# Substitutions in an antibody Fv against a plasmid maintenance system killer

The binder covered a helix on the plasmid maintenance system killer protein of a Chitinophagaceae bacterium, along with the loops beside it, a surface that mixes hydrophobic and charged side chains. Every structure and binding outcome here came from computation, with no laboratory measurement.

Target: MITSITHKGLRKFYEEGDAALLDNRYLIKLEMIMSALDAITEEKDITALGKNIHKLKGNYEGYWSLNITGNLRMIFKFEKQNILNIDLVDYH

Starting Fv: VH: QVQLVESGGGVVQPGGSLRLSCAASGFEFSDSNMHWVRQVPGKGLEWVAIITSSTNSKYYADSVQGRFTISRDNSKKTLFLRMNSLRAEDTAVYYCAKDLGIMLVLDYWGQGTLVTVSS VL: DIQMTQSPSTLSASVGDRVTITCRASQGIDDDLAWYQQKPGKAPKLLIYKADSLESGVPSRFSGSGSGTEFTLTITSLQPEDFATYYCQQFEVPVTFGQGTKVEIK

A model of the two together, with the target as the first chain:
Amino acid sequence: MITSITHKGLRKFYEEGDAALLDNRYLIKLEMIMSALDAITEEKDITALGKNIHKLKGNYEGYWSLNITGNLRMIFKFEKQNILNIDLVDYH
Amino acid sequence: QVQLVESGGGVVQPGGSLRLSCAASGFEFSDSNMHWVRQVPGKGLEWVAIITSSTNSKYYADSVQGRFTISRDNSKKTLFLRMNSLRAEDTAVYYCAKDLGIMLVLDYWGQGTLVTVSS
Amino acid sequence: DIQMTQSPSTLSASVGDRVTITCRASQGIDDDLAWYQQKPGKAPKLLIYKADSLESGVPSRFSGSGSGTEFTLTITSLQPEDFATYYCQQFEVPVTFGQGTKVEIK
Repeated sequence: MITSITHKGLRKFYEEGDAALLDNRYLIKLEMIMSALDAITEEKDITALGKNIHKLKGNYEGYWSLNITGNLRMIFKFEKQNILNIDLVDYH
Repeated sequence: QVQLVESGGGVVQPGGSLRLSCAASGFEFSDSNMHWVRQVPGKGLEWVAIITSSTNSKYYADSVQGRFTISRDNSKKTLFLRMNSLRAEDTAVYYCAKDLGIMLVLDYWGQGTLVTVSS
Repeated sequence: DIQMTQSPSTLSASVGDRVTITCRASQGIDDDLAWYQQKPGKAPKLLIYKADSLESGVPSRFSGSGSGTEFTLTITSLQPEDFATYYCQQFEVPVTFGQGTKVEIK
């Protein structure tokens, strides 16, 4: 279950359907991924999302990274059946 | 087994309207993202629209935005495409297709219904 | 939009041949690529997703490879039922298809 979203634009989109702060080209993928994340209850559900998802280390212990595009990743923490702190990171 | 059956195609004049239907069976329709894809006879494929299962959000190709409306009736397991202001370039076979899941990849397709826009 | 260009447009081959079809993206799409097979009068059928993952029920003579901008579909030992048109599709932003490659009997 999703319990927090750090990214302001993604939060407005998820909670209100307001996509003004997001790139319209990625909205379909973002919605489909958010829906899949909301259904997660255990760690194996995360690894089933695809081959581009992986755990992060160091300061991001407990976080996962998922590719949206070649330059855009979604990160989130998994803790006790919940998905927290969902954020979007752009790699230029 | 998964089946998708399109209907409602036909011949229409430019500026006219049509509504396509797609009857679905063999899977949980209400849990599936659904697409329309079209193909000019003897030519390539063009994605047209998606409707999501989670929020019933609707997204369209630029070529049809503002003229076409995708919708669904989960109780009847039916997908729809309302096409307004039809143009000659909308002439195609229209396919209903099921999304594989969290991808925009189409694992099951109907056999299509032909729409001809002709004066 | 990301344009997908297939080559060749038409390919003549014999049963038993090894066939390779190329798909090129106008910009990087990571591995967000699928391959479809379409026979005359039929709907497309999914063969491969995520560049190299074989869909259930697809014969192992089909394989995919590539990442970024250049991708290939390979059929080892072509069978009579493999004479068809093949399409690539990107799903990075949101969806576009290649123009198709027709594989014909020589």

Numbering runs sequentially along each chain rather than by an antibody scheme. Initially, the heavy chain met target I28, E31, M32 and L49, while light-chain carboxylates paired with target K29 and K51. Each step was made on the best design so far, called the template.

## Step 1: Heavy-chain N33→Y, S54→D, I102→Y; light-chain F91→N

Here's what these substitutions did in the prediction: they lowered affinity. Heavy-chain Y102 reached more of the target, but D54 replaced a hydrogen bond to target E31 with a nearby like charge, and T55 lost its bond to E31 too. Light-chain N91 gave up a backbone hydrogen bond to target K29. Either disruption may have contributed.

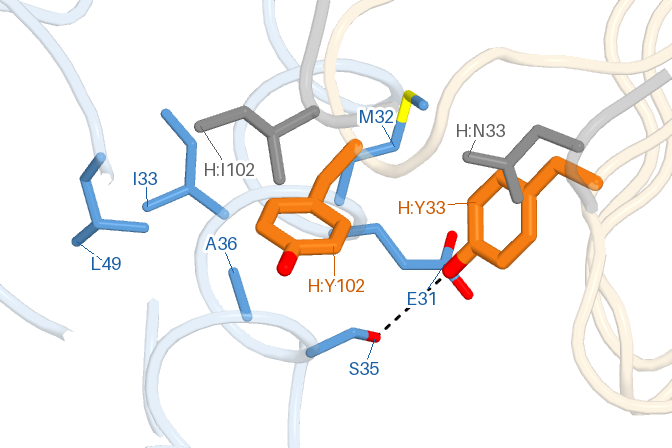
Heavy-chain I102→Y and N33→Y near target E31, M32, A36 and L49, with old side chains gray, new ones orange and target residues blue. In every panel, a dashed line is a polar contact in that particular model; a bond that most other predictions lack is treated as absent in the text.

## Step 2: Light-chain D52→N

Carrying D52→N, the binder was unchanged in predicted binding. The salt bridge to target K51 disappeared, while light-chain S53 picked up a hydrogen bond to that lysine, perhaps compensating.

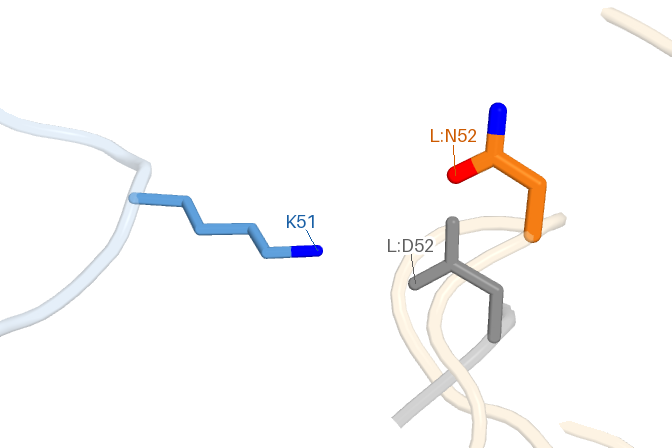
Light-chain D52→N beside target K51.

## Step 3: Heavy-chain T52→I

T52→I appeared beneficial to modelled binding and entered the template. Threonine had hydrogen-bonded to target E31, whereas isoleucine lay against both E31 and M32. With other CDR-H2 hydroxyls still serving the carboxylate, covering the methionine was probably worth more than the lost bond.

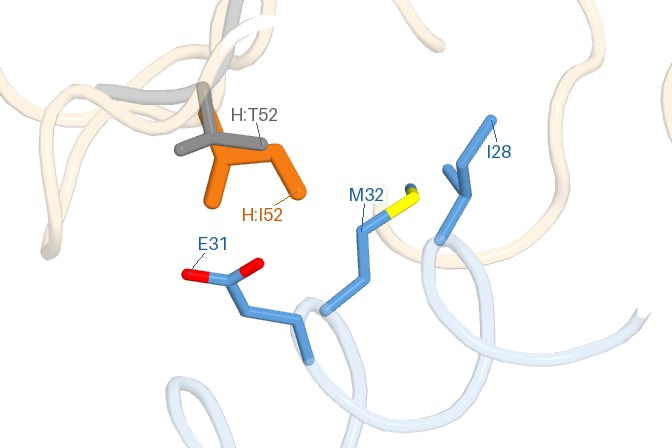
Heavy-chain T52→I with target I28, E31 and M32.

## Step 4: Heavy-chain L104→I

With L104→I, the binder came out level with the template in the calculation. This CDR-H3 position let go of target K29 but still covered I28 and M32, so either aliphatic shape seemed adequate.

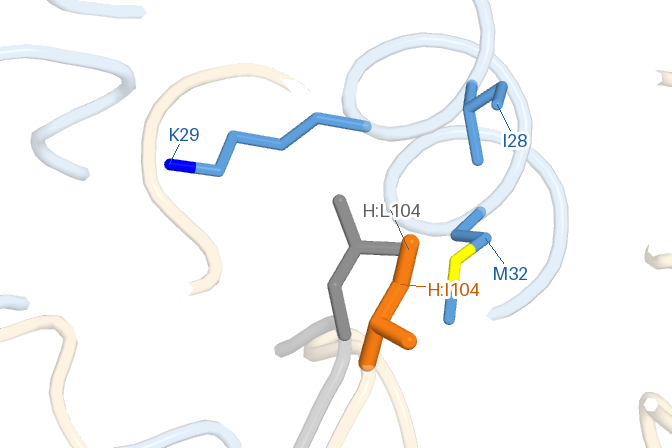
Heavy-chain L104→I with target I28, K29 and M32.

## Step 5: Heavy-chain Y59→K

Y59→K was evaluated for its effect on binding, and the computed call was unfavorable. Tyrosine had rested on target L27 and I28 while hydrogen-bonding to E31. Lysine kept only the I28 contact and formed no salt bridge with E31. A rigid ring tipped with a hydroxyl likely suited this mixed surface better.

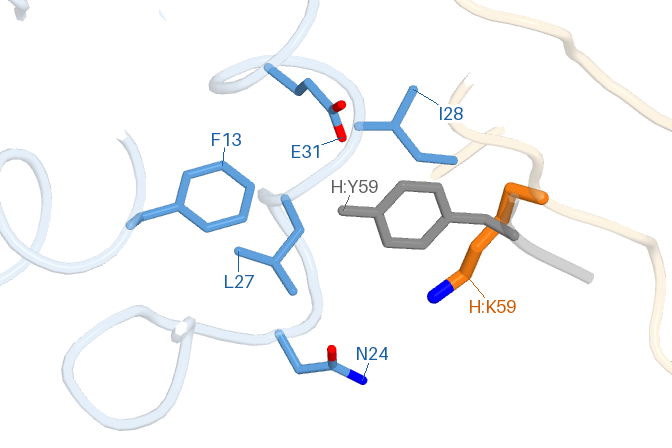
Heavy-chain Y59→K near target L27, I28 and E31.

## Step 6: Heavy-chain N56→G

Introducing N56→G left the expected affinity where it was. Neither residue made lasting contact with the target from this CDR-H2 position.

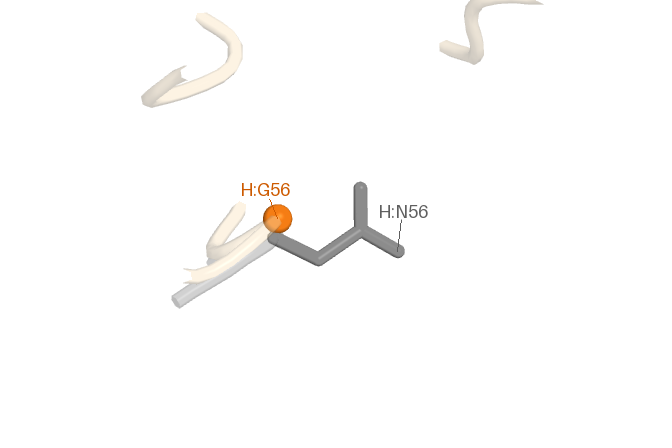
Heavy-chain N56→G, with no target residue close enough to draw.

## Step 7: Heavy-chain I102→M; light-chain S53→D

This pair kept predicted affinity about the same. Heavy-chain M102 extended beyond target M32 to I33, L49 and L66, and light-chain D53 formed a salt bridge with target K51. The contacts don't explain why these additions brought no gain.

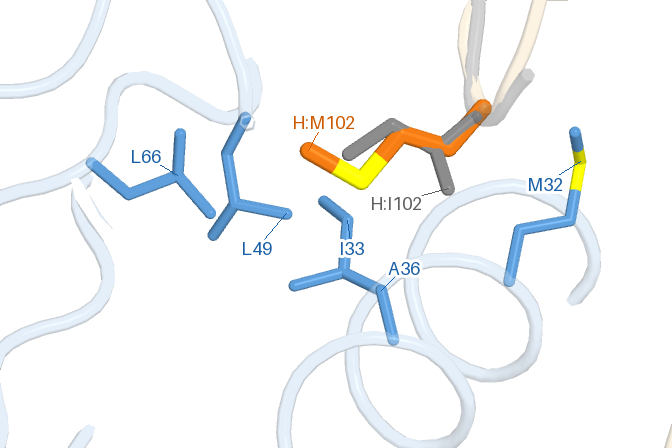
Heavy-chain I102→M among target M32, I33, L49 and L66.

## Step 8: Heavy-chain S54→D; light-chain P94→Q

Carrying both substitutions, the binder matched the template in modelled binding. Heavy-chain S54, by now hydrogen-bonded to target S35 instead of E31, lost that bond on becoming aspartate. Light-chain Q94 only grazed the target, much as proline had. The like-charge encounter of step 1 did not recur.

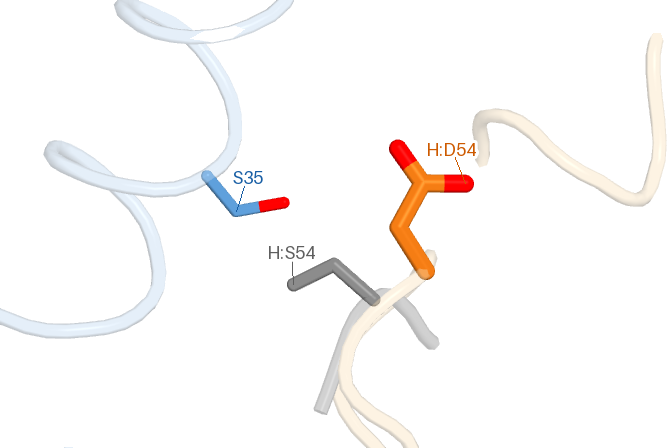
Heavy-chain S54→D beside target S35.

## Step 9: Heavy-chain S54→G; light-chain F91→Y

These two appeared beneficial to predicted binding, and both joined the template. Heavy-chain G54 gave up the hydrogen bond to target S35, but neighboring S53 gained one through the backbone. Light-chain Y91 preserved the backbone bond to target K29, and light-chain K50 settled against target N52. Glycine may have let CDR-H2 adjust, though neither substitution was tested alone.

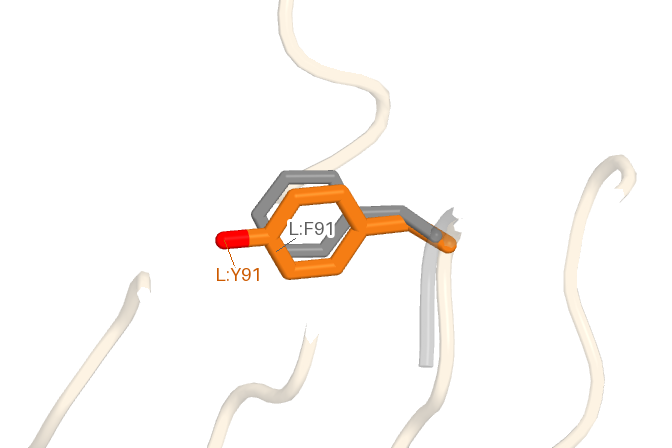
Light-chain F91→Y, with no target residue near enough to show.

## Step 10: Heavy-chain N33→K, D99→L, I102→V; light-chain E92→M

This combination came out far behind the template in the prediction. Heavy-chain L99 gained contact with target M32, while V102 traded target L49 for I33. Light-chain M92 lost the backbone bond to target K29. Heavy-chain K33 put a charge against hydrophobic target M32, one plausible cost among several.

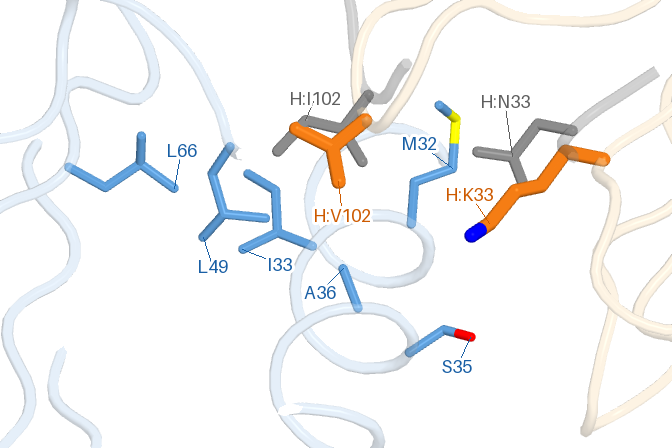
Heavy-chain I102→V and N33→K near target M32, I33 and L49.

## Step 11: Heavy-chain Y59→Q, I102→F

For this pair, the computed call on binding was strongly unfavorable. F102 added contact with target I33, but Q59 lost target L27 and the bond to E31, and heavy-chain L104 came away from target I28 and K29. Losing the tyrosine echoed step 5, although the bulky phenylalanine may have shared responsibility.

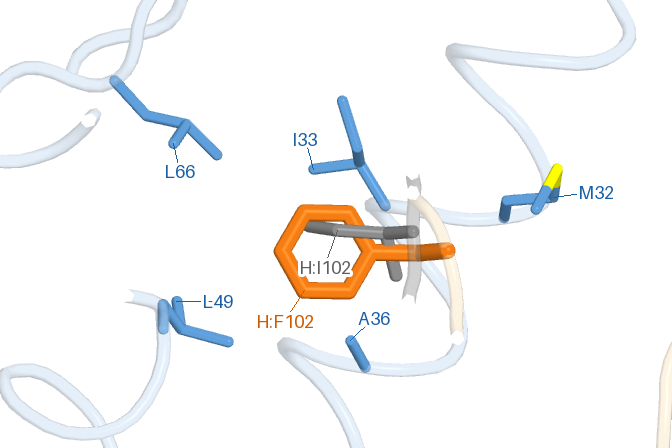
Heavy-chain I102→F among target M32, I33 and L49.

## Step 12: Heavy-chain L104→I

Introducing L104→I into the updated template maintained its expected affinity. Isoleucine now kept only target M32, while light-chain E92 gained a hydrogen bond to the backbone of target G70. Leucine's reach to target I28 and K29 seemed dispensable.

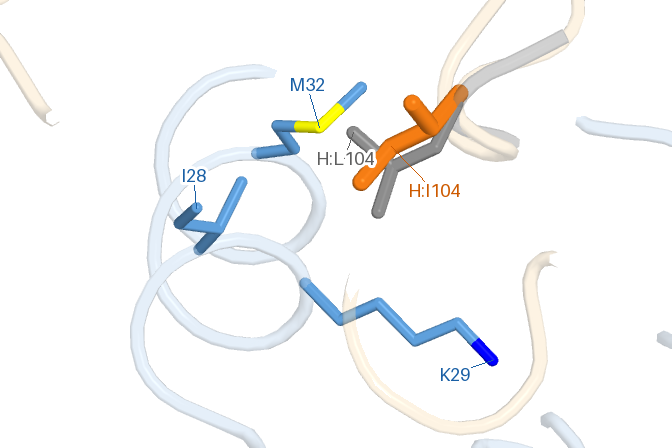
Heavy-chain L104→I beside target I28, K29 and M32.

## Step 13: Heavy-chain G54→A, G101→Y; light-chain D30→I, Y91→K

Together, these substitutions lowered predicted affinity. Heavy-chain Y101 reached target L49, and light-chain I30 stayed against target G70. However, light-chain K91 and E92 both lost their backbone bonds to target K29, possibly because one lysine repelled the other. With alanine at heavy-chain 54, the bond from S53 to target S35 also vanished.

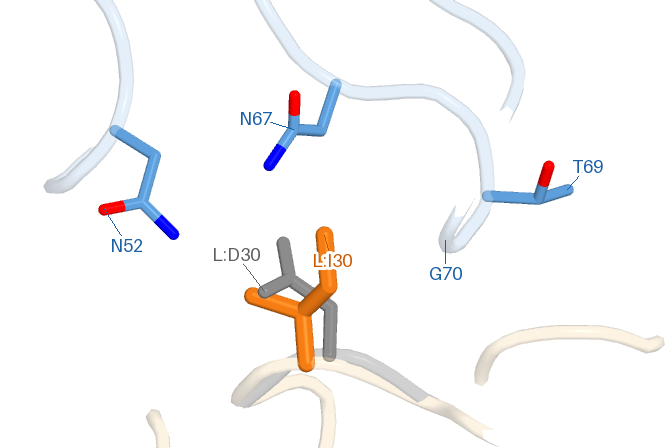
Light-chain D30→I near target N52, T69 and G70, with the old binder laid onto the new pose.

## Step 14: Heavy-chain D99→P; light-chain D30→R, Y49→W, Y91→L

Carrying this set, the binder was greatly impaired in modelled binding. Light-chain R30 gained a hydrogen bond to target Y26, L91 kept the backbone bond to target K29, and W49 lost tyrosine's bond to target K51. Heavy-chain I102 and L104 lost target M32 and I28, respectively, suggesting that P99 might have distorted CDR-H3.

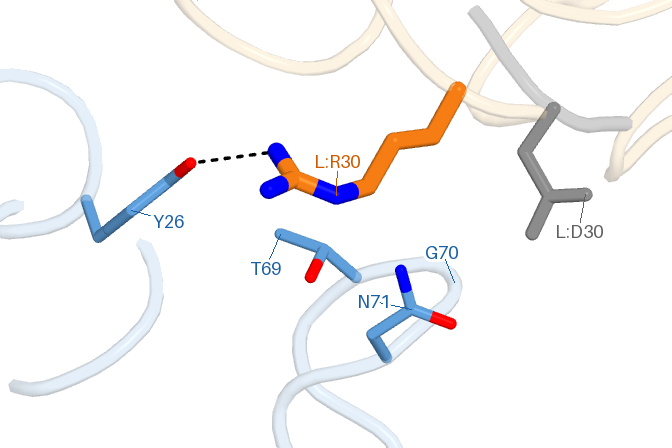
Light-chain D30→R near target Y26, T69 and G70.

## Step 15: Heavy-chain S53→A

S53→A appeared inconsequential for predicted binding. The hydrogen bond to target S35 ran through the backbone, so it survived removal of the hydroxyl.

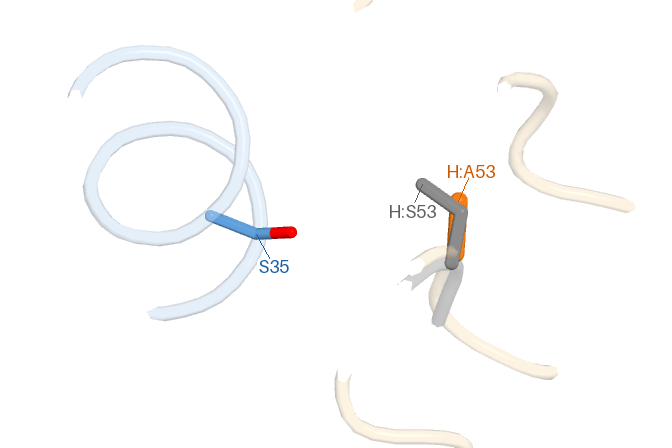
Heavy-chain S53→A beside target S35.

## Step 16: Heavy-chain I52→K, T55→S; light-chain D32→Q, P94→D

These substitutions left the binder far behind the template in the calculation, and its placement on the target was too uncertain to read contacts. They removed light-chain D32's salt bridge partner role toward target K29 and put charges where heavy-chain I52 and light-chain P94 had covered target M32 and I28. Any of these could have been costly.

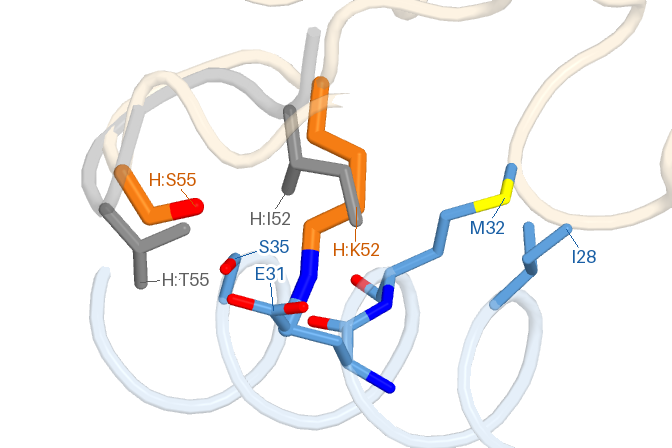
Heavy-chain I52→K and T55→S with target I28, E31, M32 and S35.

## Step 17: Heavy-chain G101→Q, M103→L, L104→I; light-chain E92→H

The computed call on this set was favorable, and it became the template. Heavy-chain Q101 reached target A36 and L49, which glycine had left untouched, and I102 shifted from target M32 to I33. Heavy-chain L103 remained marginal, and I104 held only target M32.

Light-chain H92 retained glutamate's contacts with target K29 and T69. Light-chain D30 gained a hydrogen bond to the target G70 backbone, while Y91 lost its bond to K29. L104→I had been neutral alone, so the gain probably involved the other substitutions, but none was isolated.

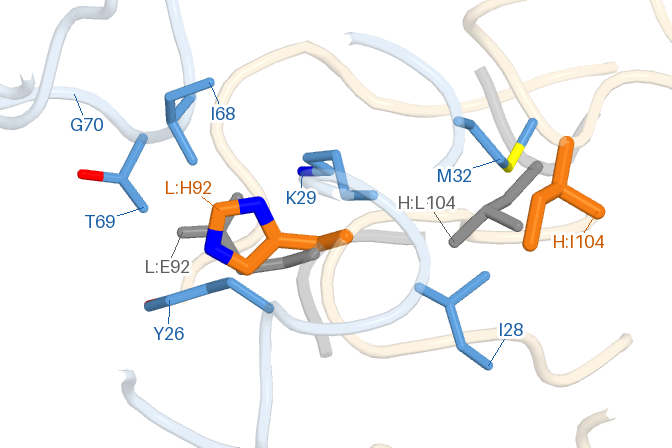
Light-chain E92→H and heavy-chain L104→I near target I28, K29, M32, T69 and G70.

## Step 18: Heavy-chain S53→A; light-chain P94→G

Introducing this pair kept expected affinity about level. Heavy-chain A53 lost the side-chain bond to target S35 but held the backbone one, and light-chain G94 no longer covered target I28. Both lost contacts seemed expendable.

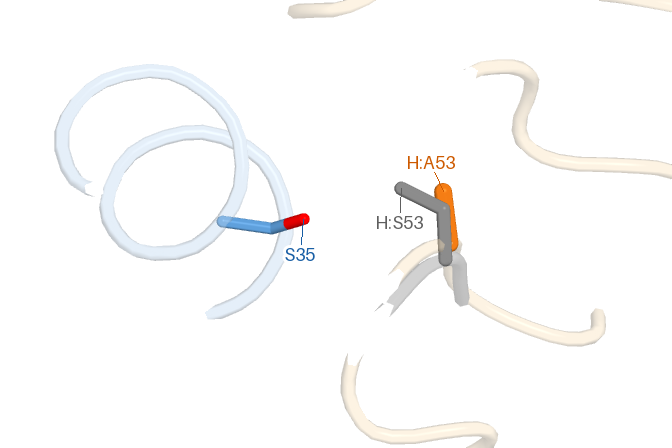
Heavy-chain S53→A next to target S35.

## The resulting design

The best design came from step 17. It carried heavy-chain T52→I, S54→G, G101→Q, M103→L and L104→I, plus light-chain F91→Y and E92→H. It was predicted to bind far better than the start, with a confidently modelled interface.

Final Fv: VH: QVQLVESGGGVVQPGGSLRLSCAASGFEFSDSNMHWVRQVPGKGLEWVAIIISGTNSKYYADSVQGRFTISRDNSKKTLFLRMNSLRAEDTAVYYCAKDLQILIVLDYWGQGTLVTVSS VL: DIQMTQSPSTLSASVGDRVTITCRASQGIDDDLAWYQQKPGKAPKLLIYKADSLESGVPSRFSGSGSGTEFTLTITSLQPEDFATYYCQQYHVPVTFGQGTKVEIK

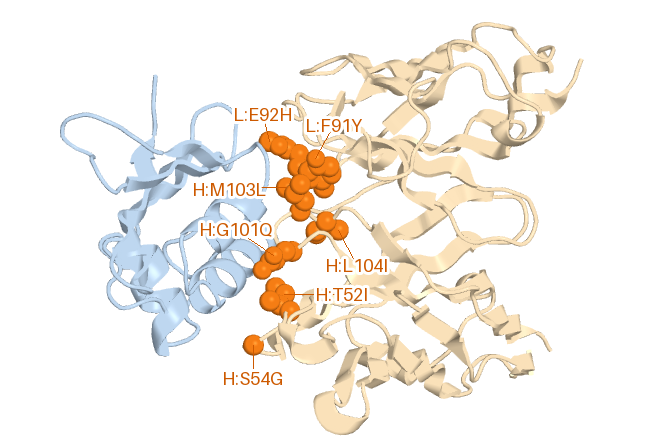
The final complex, with the target pale blue, the binder pale orange and side chains differing from the start as orange spheres.

## What this target wants

The predictions favored hydrophobic cover for target I28 and M32, supplied by heavy-chain I50, I52 and a leucine or isoleucine at 104. Isoleucine at 52 was the only substitution shown to help by itself. Target E31 was served by hydroxyls from heavy-chain T55, S57 and Y59, and both designs lacking that tyrosine fell behind. Heavy-chain Q101 and I102 covered target I33, A36 and L49, although greater bulk at 102 never accompanied a gain.

On the light chain, the favored designs kept D32 paired with target K29, a backbone bond to that lysine, and an aromatic residue at 91. Salt bridges to target K51 appeared optional, as did the side chains of heavy-chain S53 and N56.

The predictions argued for avoiding charges against the target's hydrophobic patch, like charges beside its E31 or K29, and replacement of heavy-chain D99. These warnings remain tentative because they came largely from combined substitutions.